Q: What surface of the target does this nanobody cover?

A: A mostly helical face of an ACB domain-containing protein from Ditrysia, plus an adjoining loop. It mixes lysines and arginines with tyrosines and aliphatic side chains.

Q: Here are the sequences, numbered sequentially rather than by an antibody scheme.

Target: MSDAEFQKVAEAVRNWKTRPSDNENLAMYSLYKQATIGDVNISAPGLTDVVASAKFKAWSDRKGISKDDAKKQYIDLAAQLSPKYA

Starting binder: QVQLQESGGGLVQPGGSLRLSCAASGSIGRIVLVGWYRQTPGNQRELVATITGRGRTDYADSLKGRFTISRENAENTVYLQMNSLKPEDTAIYYCKYDLESPGFFDKIYWGQGTQVTVSS

The predicted pose of the binder on its target:
Amino acid sequence: MSDAEFQKVAEAVRNWKTRPSDNENLAMYSLYKQATIGDVNISAPGLTDVVASAKFKAWSDRKGISKDDAKKQYIDLAAQLSPKYA
Amino acid sequence: QVQLQESGGGLVQPGGSLRLSCAASGSIGRIVLVGWYRQTPGNQRELVATITGRGRTDYADSLKGRFTISRENAENTVYLQMNSLKPEDTAIYYCKYDLESPGFFDKIYWGQGTQVTVSS
Repeated sequence: MSDAEFQKVAEAVRNWKTRPSDNENLAMYSLYKQATIGDVNISAPGLTDVVASAKFKAWSDRKGISKDDAKKQYIDLAAQLSPKYA
Repeated sequence: QVQLQESGGGLVQPGGSLRLSCAASGSIGRIVLVGWYRQTPGNQRELVATITGRGRTDYADSLKGRFTISRENAENTVYLQMNSLKPEDTAIYYCKYDLESPGFFDKIYWGQGTQVTVSS
């Protein structure tokens, strides 16, 4: 999967006119982190930080997905959401 | 506010070396990832190398052993050492900082770009 296409799509997502739901944002966030960094590399945050905990869980659930596969999945998800939010 | 300043580009003969710098200033916060990208006219930006906040590096396969990304912690500066330069390395080189954010998207900053030209 082309890294150039991934970068173009990621930039487009950040410029969407309408904000996706929290769950959709978590899906995009986690795929972006897996695509750029790979497996989660931070410690679990405190459970009282609800947003940080949700982000950590979402990224952790992507563990084992290669960077290339995560880029492909990110592009596919963005294409599914684009009609609603672009 | 964060500002990025690239430097170190220029004209070099094939086989030569250049060291690019990207200095970040302002309210940097926690760095998640820094990357070097390059772009030729009529083409999309391509990833060259990344370094995480913890210092793990990754490189584009086509650049094996020729380029090294490194980071100077005290100065918030990231370097790209480019050796054995070839004409196909001619491009505008951009740095990109991904910074930690409480929201769902890291804050992303791009540099202005620095030209590297490899020609005899």

Where do the outcomes come from?

A: Both the structures and the binding changes are computed, not measured.

Q: Does D to Q at position 106, in CDR3, make this a weaker binder?

A: Yes, far weaker by prediction. D106 forms a salt bridge with target K33 and a backbone hydrogen bond to target R14. Glutamine lacks the charge for that bridge, which may be why the variant has no reliable pose.

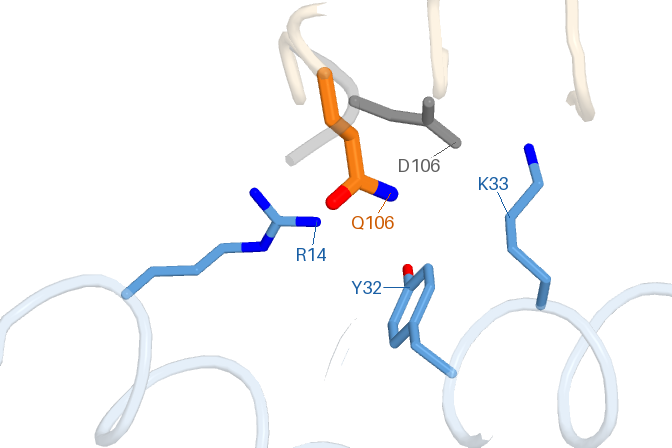
D to Q at position 106, overlaid on the earlier pose, with the old side chain gray, the new orange, and target R14, Y32 and K33 blue. Only one of the repeated predictions is pictured each time, with dashes for its possible hydrogen bonds; only those that persist from model to model count as bonds in the text.

Q: What do L to H at position 33 and F to L at position 104 do to affinity?

A: They lower predicted affinity sharply. L33 in CDR1 rests against target T36, and F104 in CDR3 against target D22, N25, L26 and K55. The variant cannot be placed with confidence, and neither substitution can be blamed alone.

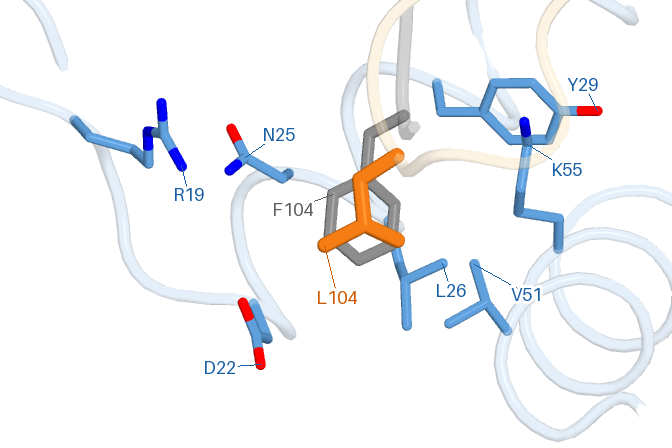
F to L at position 104, near target D22, N25, L26 and K55.

Q: How does a variant with R to G at position 56 and D to E at position 98 compare with the start?

A: It outperforms it in the model, and both substitutions carry forward. Position 56 in CDR2 has no lasting contact either way. In CDR3, E98 keeps the hydrogen bond to target Y32 and now also packs against it, plausibly through its extra methylene. Binder F105 gains contact with target Y29. The credit cannot be divided.

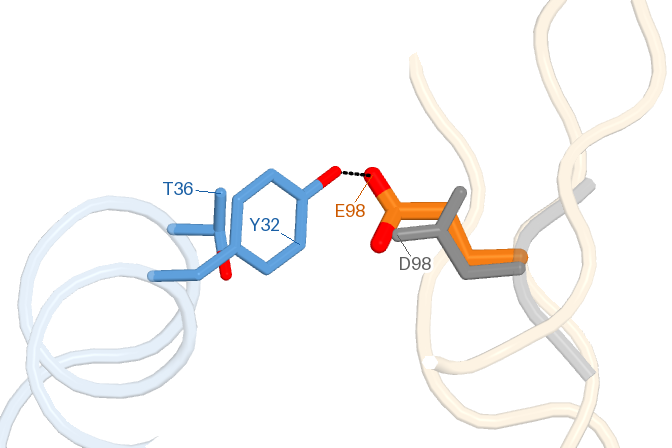
D to E at position 98, near target Y32 and T36.

Q: How would binding shift with S to E at position 101, in CDR3?

A: It is predicted to strengthen, so E101 is kept. The contacts do not explain why: a backbone hydrogen bond to target K55 fades to a glancing touch. Binder F104 gains target Y29, binder F105 trades target N25 and M28 for V13, and binder K96 loses its hydrogen bond to target Y32.

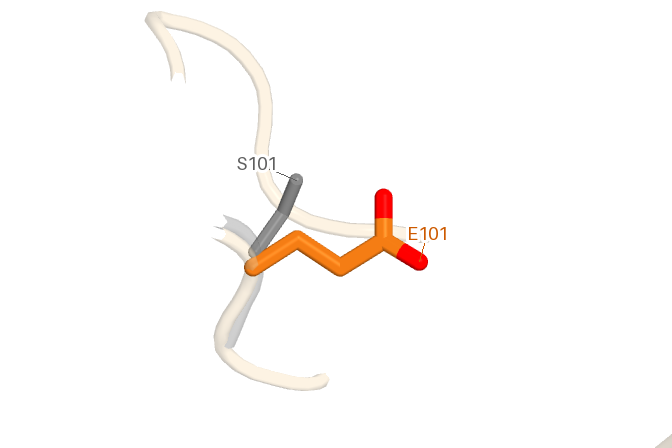
S to E at position 101, with no target residue close enough to draw.

Q: Does V to F at position 32, in CDR1, weaken binding?

A: Yes, greatly, in the prediction. Valine only brushes target K33 and I37, and phenylalanine yields no dependable pose. There may be too little room for a ring.

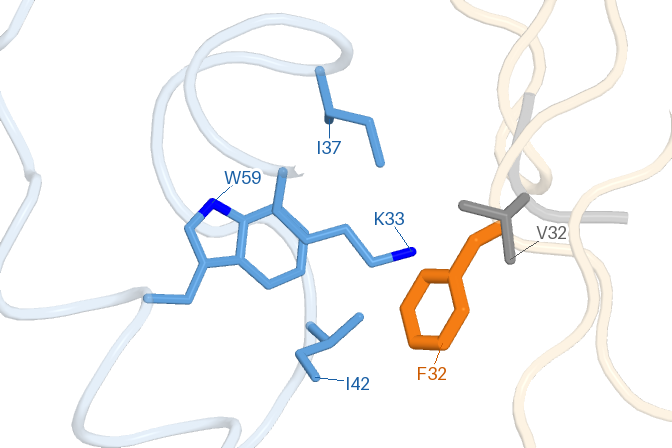
V to F at position 32, near target K33, I37, I42 and W59.

Q: Tell me what T to S at position 52 and F to L at position 105 do to affinity.

A: Computed affinity drops steeply. T52 in CDR2 grazes target I37 and N41, while F105 lies against target V13 and R14. Both substitutions remove nonpolar surface, but the new pose is uncertain and their effects are entangled.

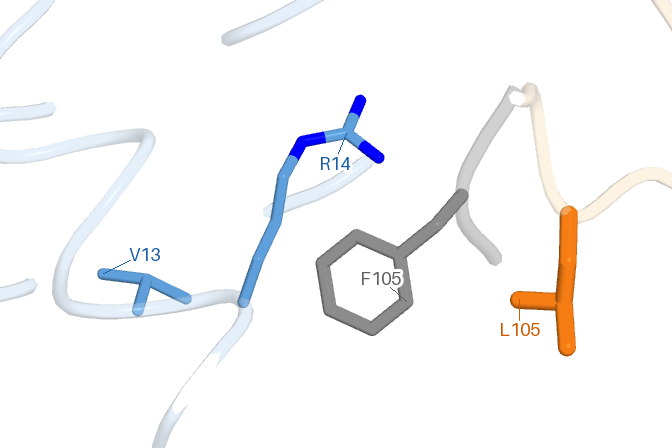
F to L at position 105, overlaid on the earlier pose, near target V13 and R14.

Q: How does V to L at position 32 with E to D at position 101 compare with the best design so far?

A: It falls far short in the model. L32 skims target K33 and I37 as valine does, D101 makes a backbone hydrogen bond to target K55, and binder F104 loses target Y29. These modest shifts hardly explain so large a drop.

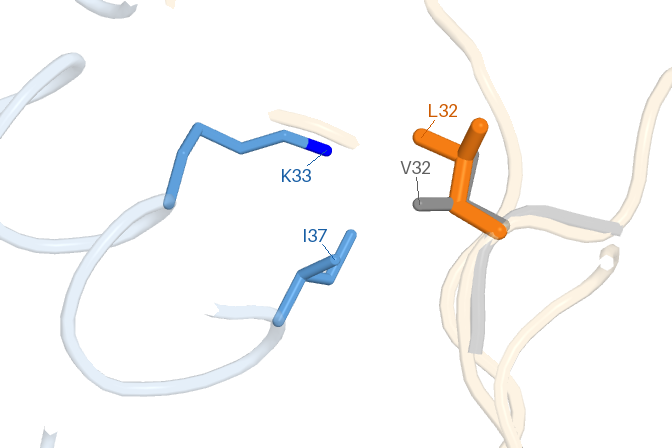
V to L at position 32, near target K33 and I37.

Q: How would binding shift with I to M at position 108, in CDR3?

A: It is expected to weaken greatly. Isoleucine leans on target R14, and methionine reaches target Y32 as well, so lost contact is not the explanation. Perhaps the stiffer, branched side chain supports the loop better.

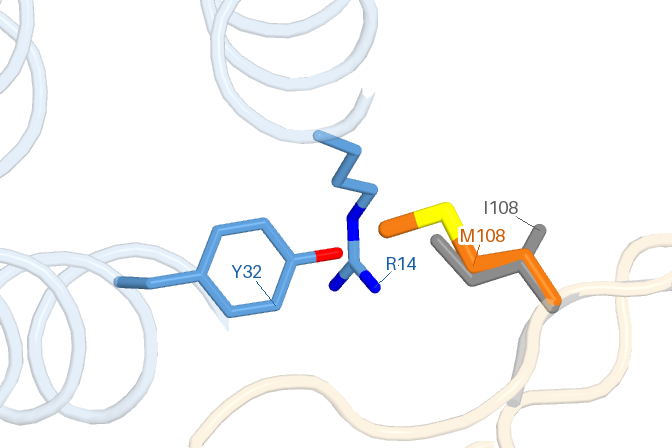
I to M at position 108, near target R14 and Y32.

Q: Is the binder weaker with D to N at position 58, in CDR2?

A: Yes, much weaker as modelled. D58 forms a salt bridge with target K67, whereas N58 gives no trustworthy pose. The two are similar in size, which suggests the charge matters.

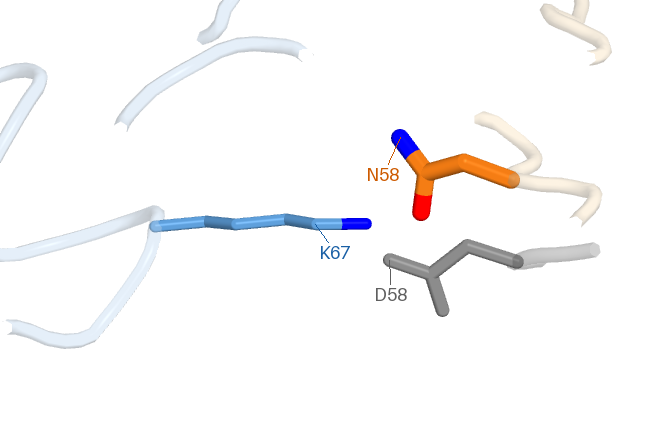
D to N at position 58, near target K67.

Q: What do V to K at position 32 and D to Q at position 106 do to affinity?

A: They cut predicted affinity heavily, leaving the pose unresolved. Glutamine, already costly alone, removes the charge paired with target K33. Lysine replaces a valine beside that same residue and might repel it, though its share is unknown.

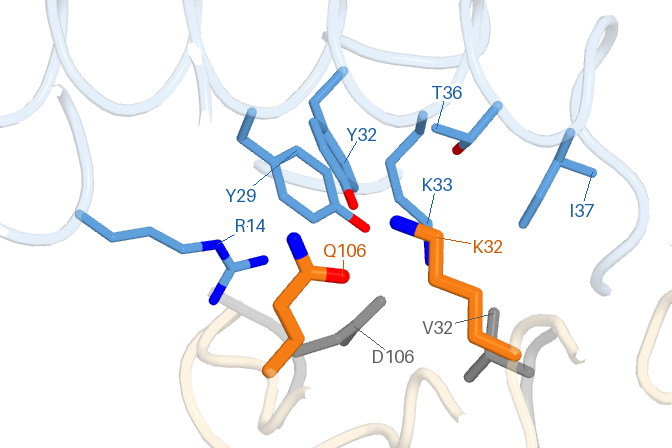
V to K at position 32 and D to Q at position 106, overlaid on the earlier pose, near target R14, K33 and I37.

Q: How does K to V at position 96, in CDR3, compare with the best design so far?

A: It trails far behind in predicted affinity. K96 hydrogen-bonds to target Q7, which valine's side chain cannot do, and no convincing pose emerges.

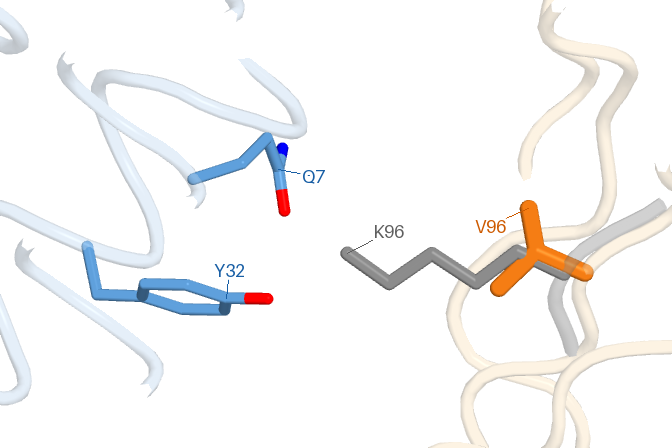
K to V at position 96, overlaid on the earlier pose, near target Q7 and Y32.

Q: How would binding shift with F to L at position 104 and D to N at position 106?

A: The model has it weakening severely, with no settled pose. The variant gives up both the ring lying against target N25, L26, Y29 and K55 and the charge facing target K33. Either loss could be responsible.

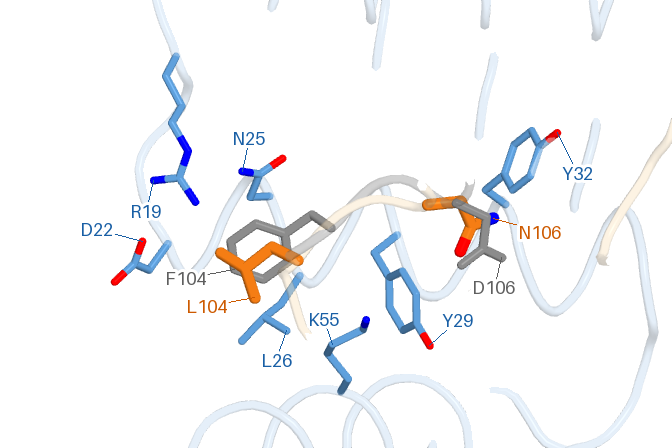
F to L at position 104 and D to N at position 106, near target N25, L26, Y29 and K55.

Q: Does K to I at position 96 make a weaker binder?

A: Yes, far weaker by prediction, and its placement is unreliable. Like valine, isoleucine cannot replace the hydrogen bond to target Q7, suggesting that this site needs lysine's reach and polar tip.

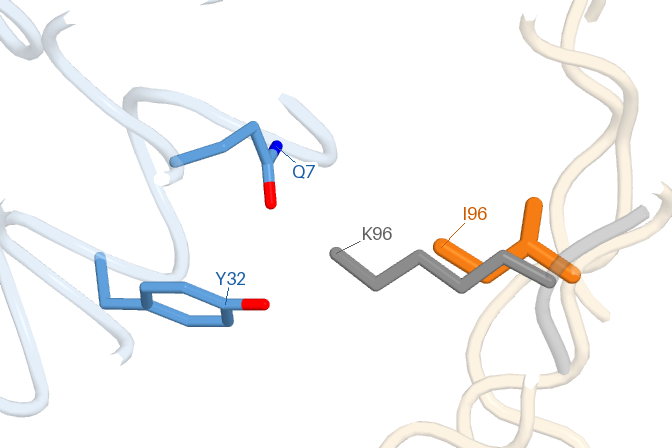
K to I at position 96, overlaid on the earlier pose, near target Q7 and Y32.

Q: Tell me what V to A at position 32 does to affinity.

A: It raises predicted affinity, and A32 joins the best design so far. Alanine still touches target K33 and I37 only lightly, while binder P102 gains a backbone hydrogen bond to target K55. Every variant with a larger residue here fares badly, so a small one may let the loops settle.

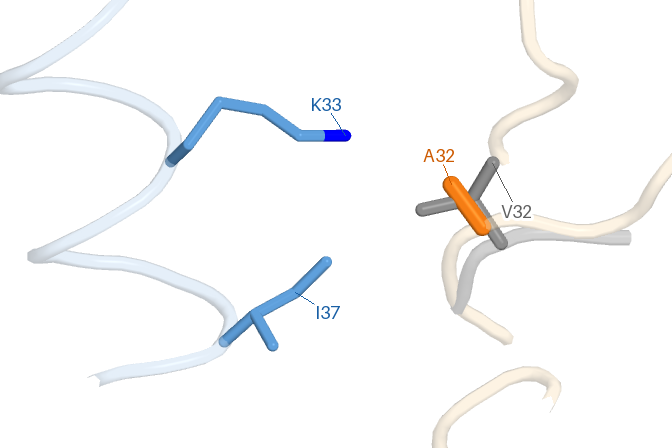
V to A at position 32, near target K33 and I37.

Q: How does G to W at position 103, in CDR3, compare with that design?

A: It falls short in the model. Its backbone hydrogen bond to target K55 survives, but the neighbouring one moves from binder P102 to F104. Target Y29 switches from binder F104 to F105, which loses target V13, and binder K96 regains target Y32. The bulk may rearrange the loop unfavorably.

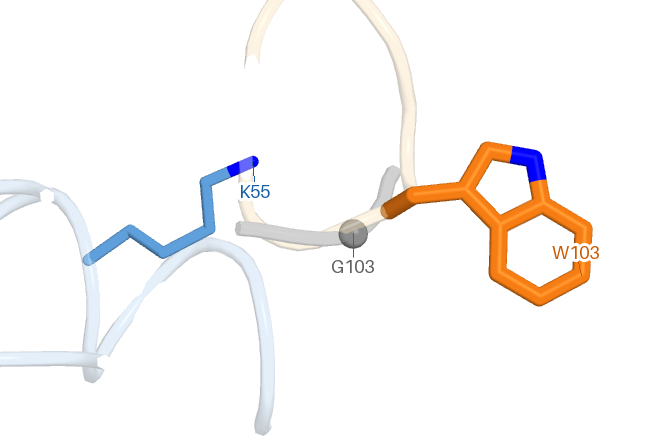
G to W at position 103, near target K55.

Q: How would binding shift with R to H at position 54, in CDR2, and G to F at position 103?

A: It is predicted to weaken greatly. H54 keeps arginine's packing and hydrogen bond with target N41 and adds target I42, while F103 keeps the backbone bond to target K55. Binder F104 and F105 gain target D22, N25 and M28 between them, but binder T52, P102 and F104 lose their hold on target I37, K55 and Y29, respectively. Replacing glycine may again contribute, though this pair cannot show it.

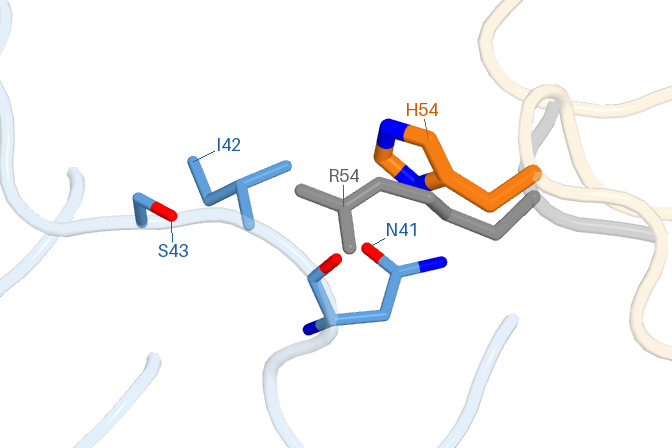
R to H at position 54, near target N41, I42 and S43.

Q: Does L to I at position 33 weaken binding?

A: No, it is about equivalent as computed, so L33 stays. Leucine packs against target T36 and I37, isoleucine against I37 alone, which apparently suffices.

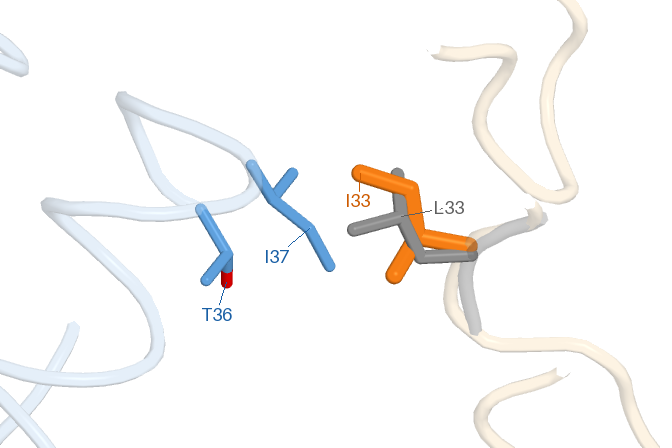
L to I at position 33, near target T36 and I37.

Q: What does P to H at position 102, in CDR3, do to affinity?

A: It leaves predicted affinity essentially unchanged, and P102 stays. Histidine preserves the backbone hydrogen bond to target K55 and adds contact with target V51, without evident benefit.

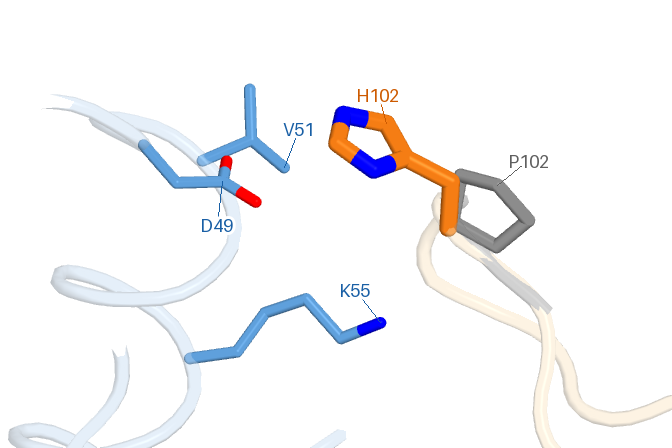
P to H at position 102, near target D49, V51 and K55.

Q: How does F to L at position 105 alone compare with the best design so far?

A: It matches it closely in the model, and F105 stays. Leucine loses target V13 but still lies against target R14. The earlier paired loss may therefore stem from S52 or the combination, although binder position 32 also differs now.

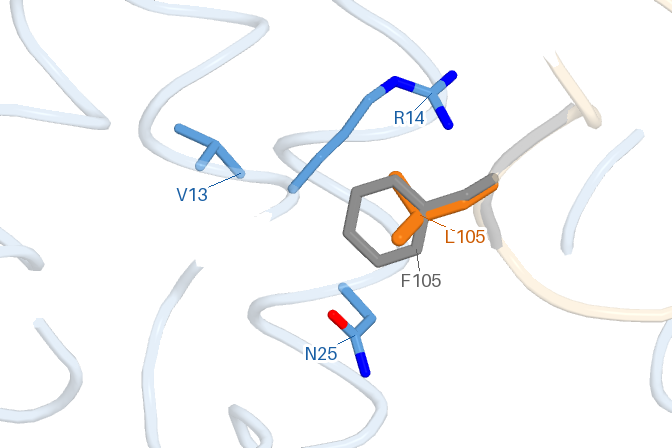
F to L at position 105, near target V13, R14 and N25.

Q: Which design is best overall?

A: The one carrying A32, G56, E98 and E101. It has a confident modelled interface and is predicted to bind far better than the start.

Its sequence: QVQLQESGGGLVQPGGSLRLSCAASGSIGRIALVGWYRQTPGNQRELVATITGRGGTDYADSLKGRFTISRENAENTVYLQMNSLKPEDTAIYYCKYELEEPGFFDKIYWGQGTQVTVSS

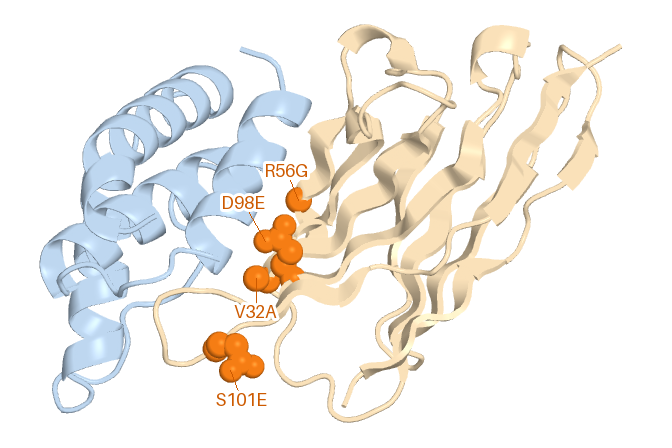
The final complex, with the target pale blue, the binder pale orange and the substituted side chains as orange spheres.

Q: What does this target want from a binder?

A: The predictions favor acidic residues at binder positions 58 and 106, facing target K67 and K33, lysine at 96 for target Q7, and isoleucine at 108 against target R14. They favor small residues at binder positions 32 and 103, with the CDR3 backbone hydrogen-bonding to target K55, and glutamate at 101 for unclear reasons. Binder E98 against target Y32, and binder F104 among target N25, L26 and Y29, look useful, but that evidence comes from paired substitutions.

Binder positions 33, 102 and 105 tolerate isoleucine, histidine and leucine, respectively. The predictions argue against neutralizing either salt bridge, putting a branched nonpolar residue at binder position 96 or methionine at 108, and adding bulk at 32 or 103.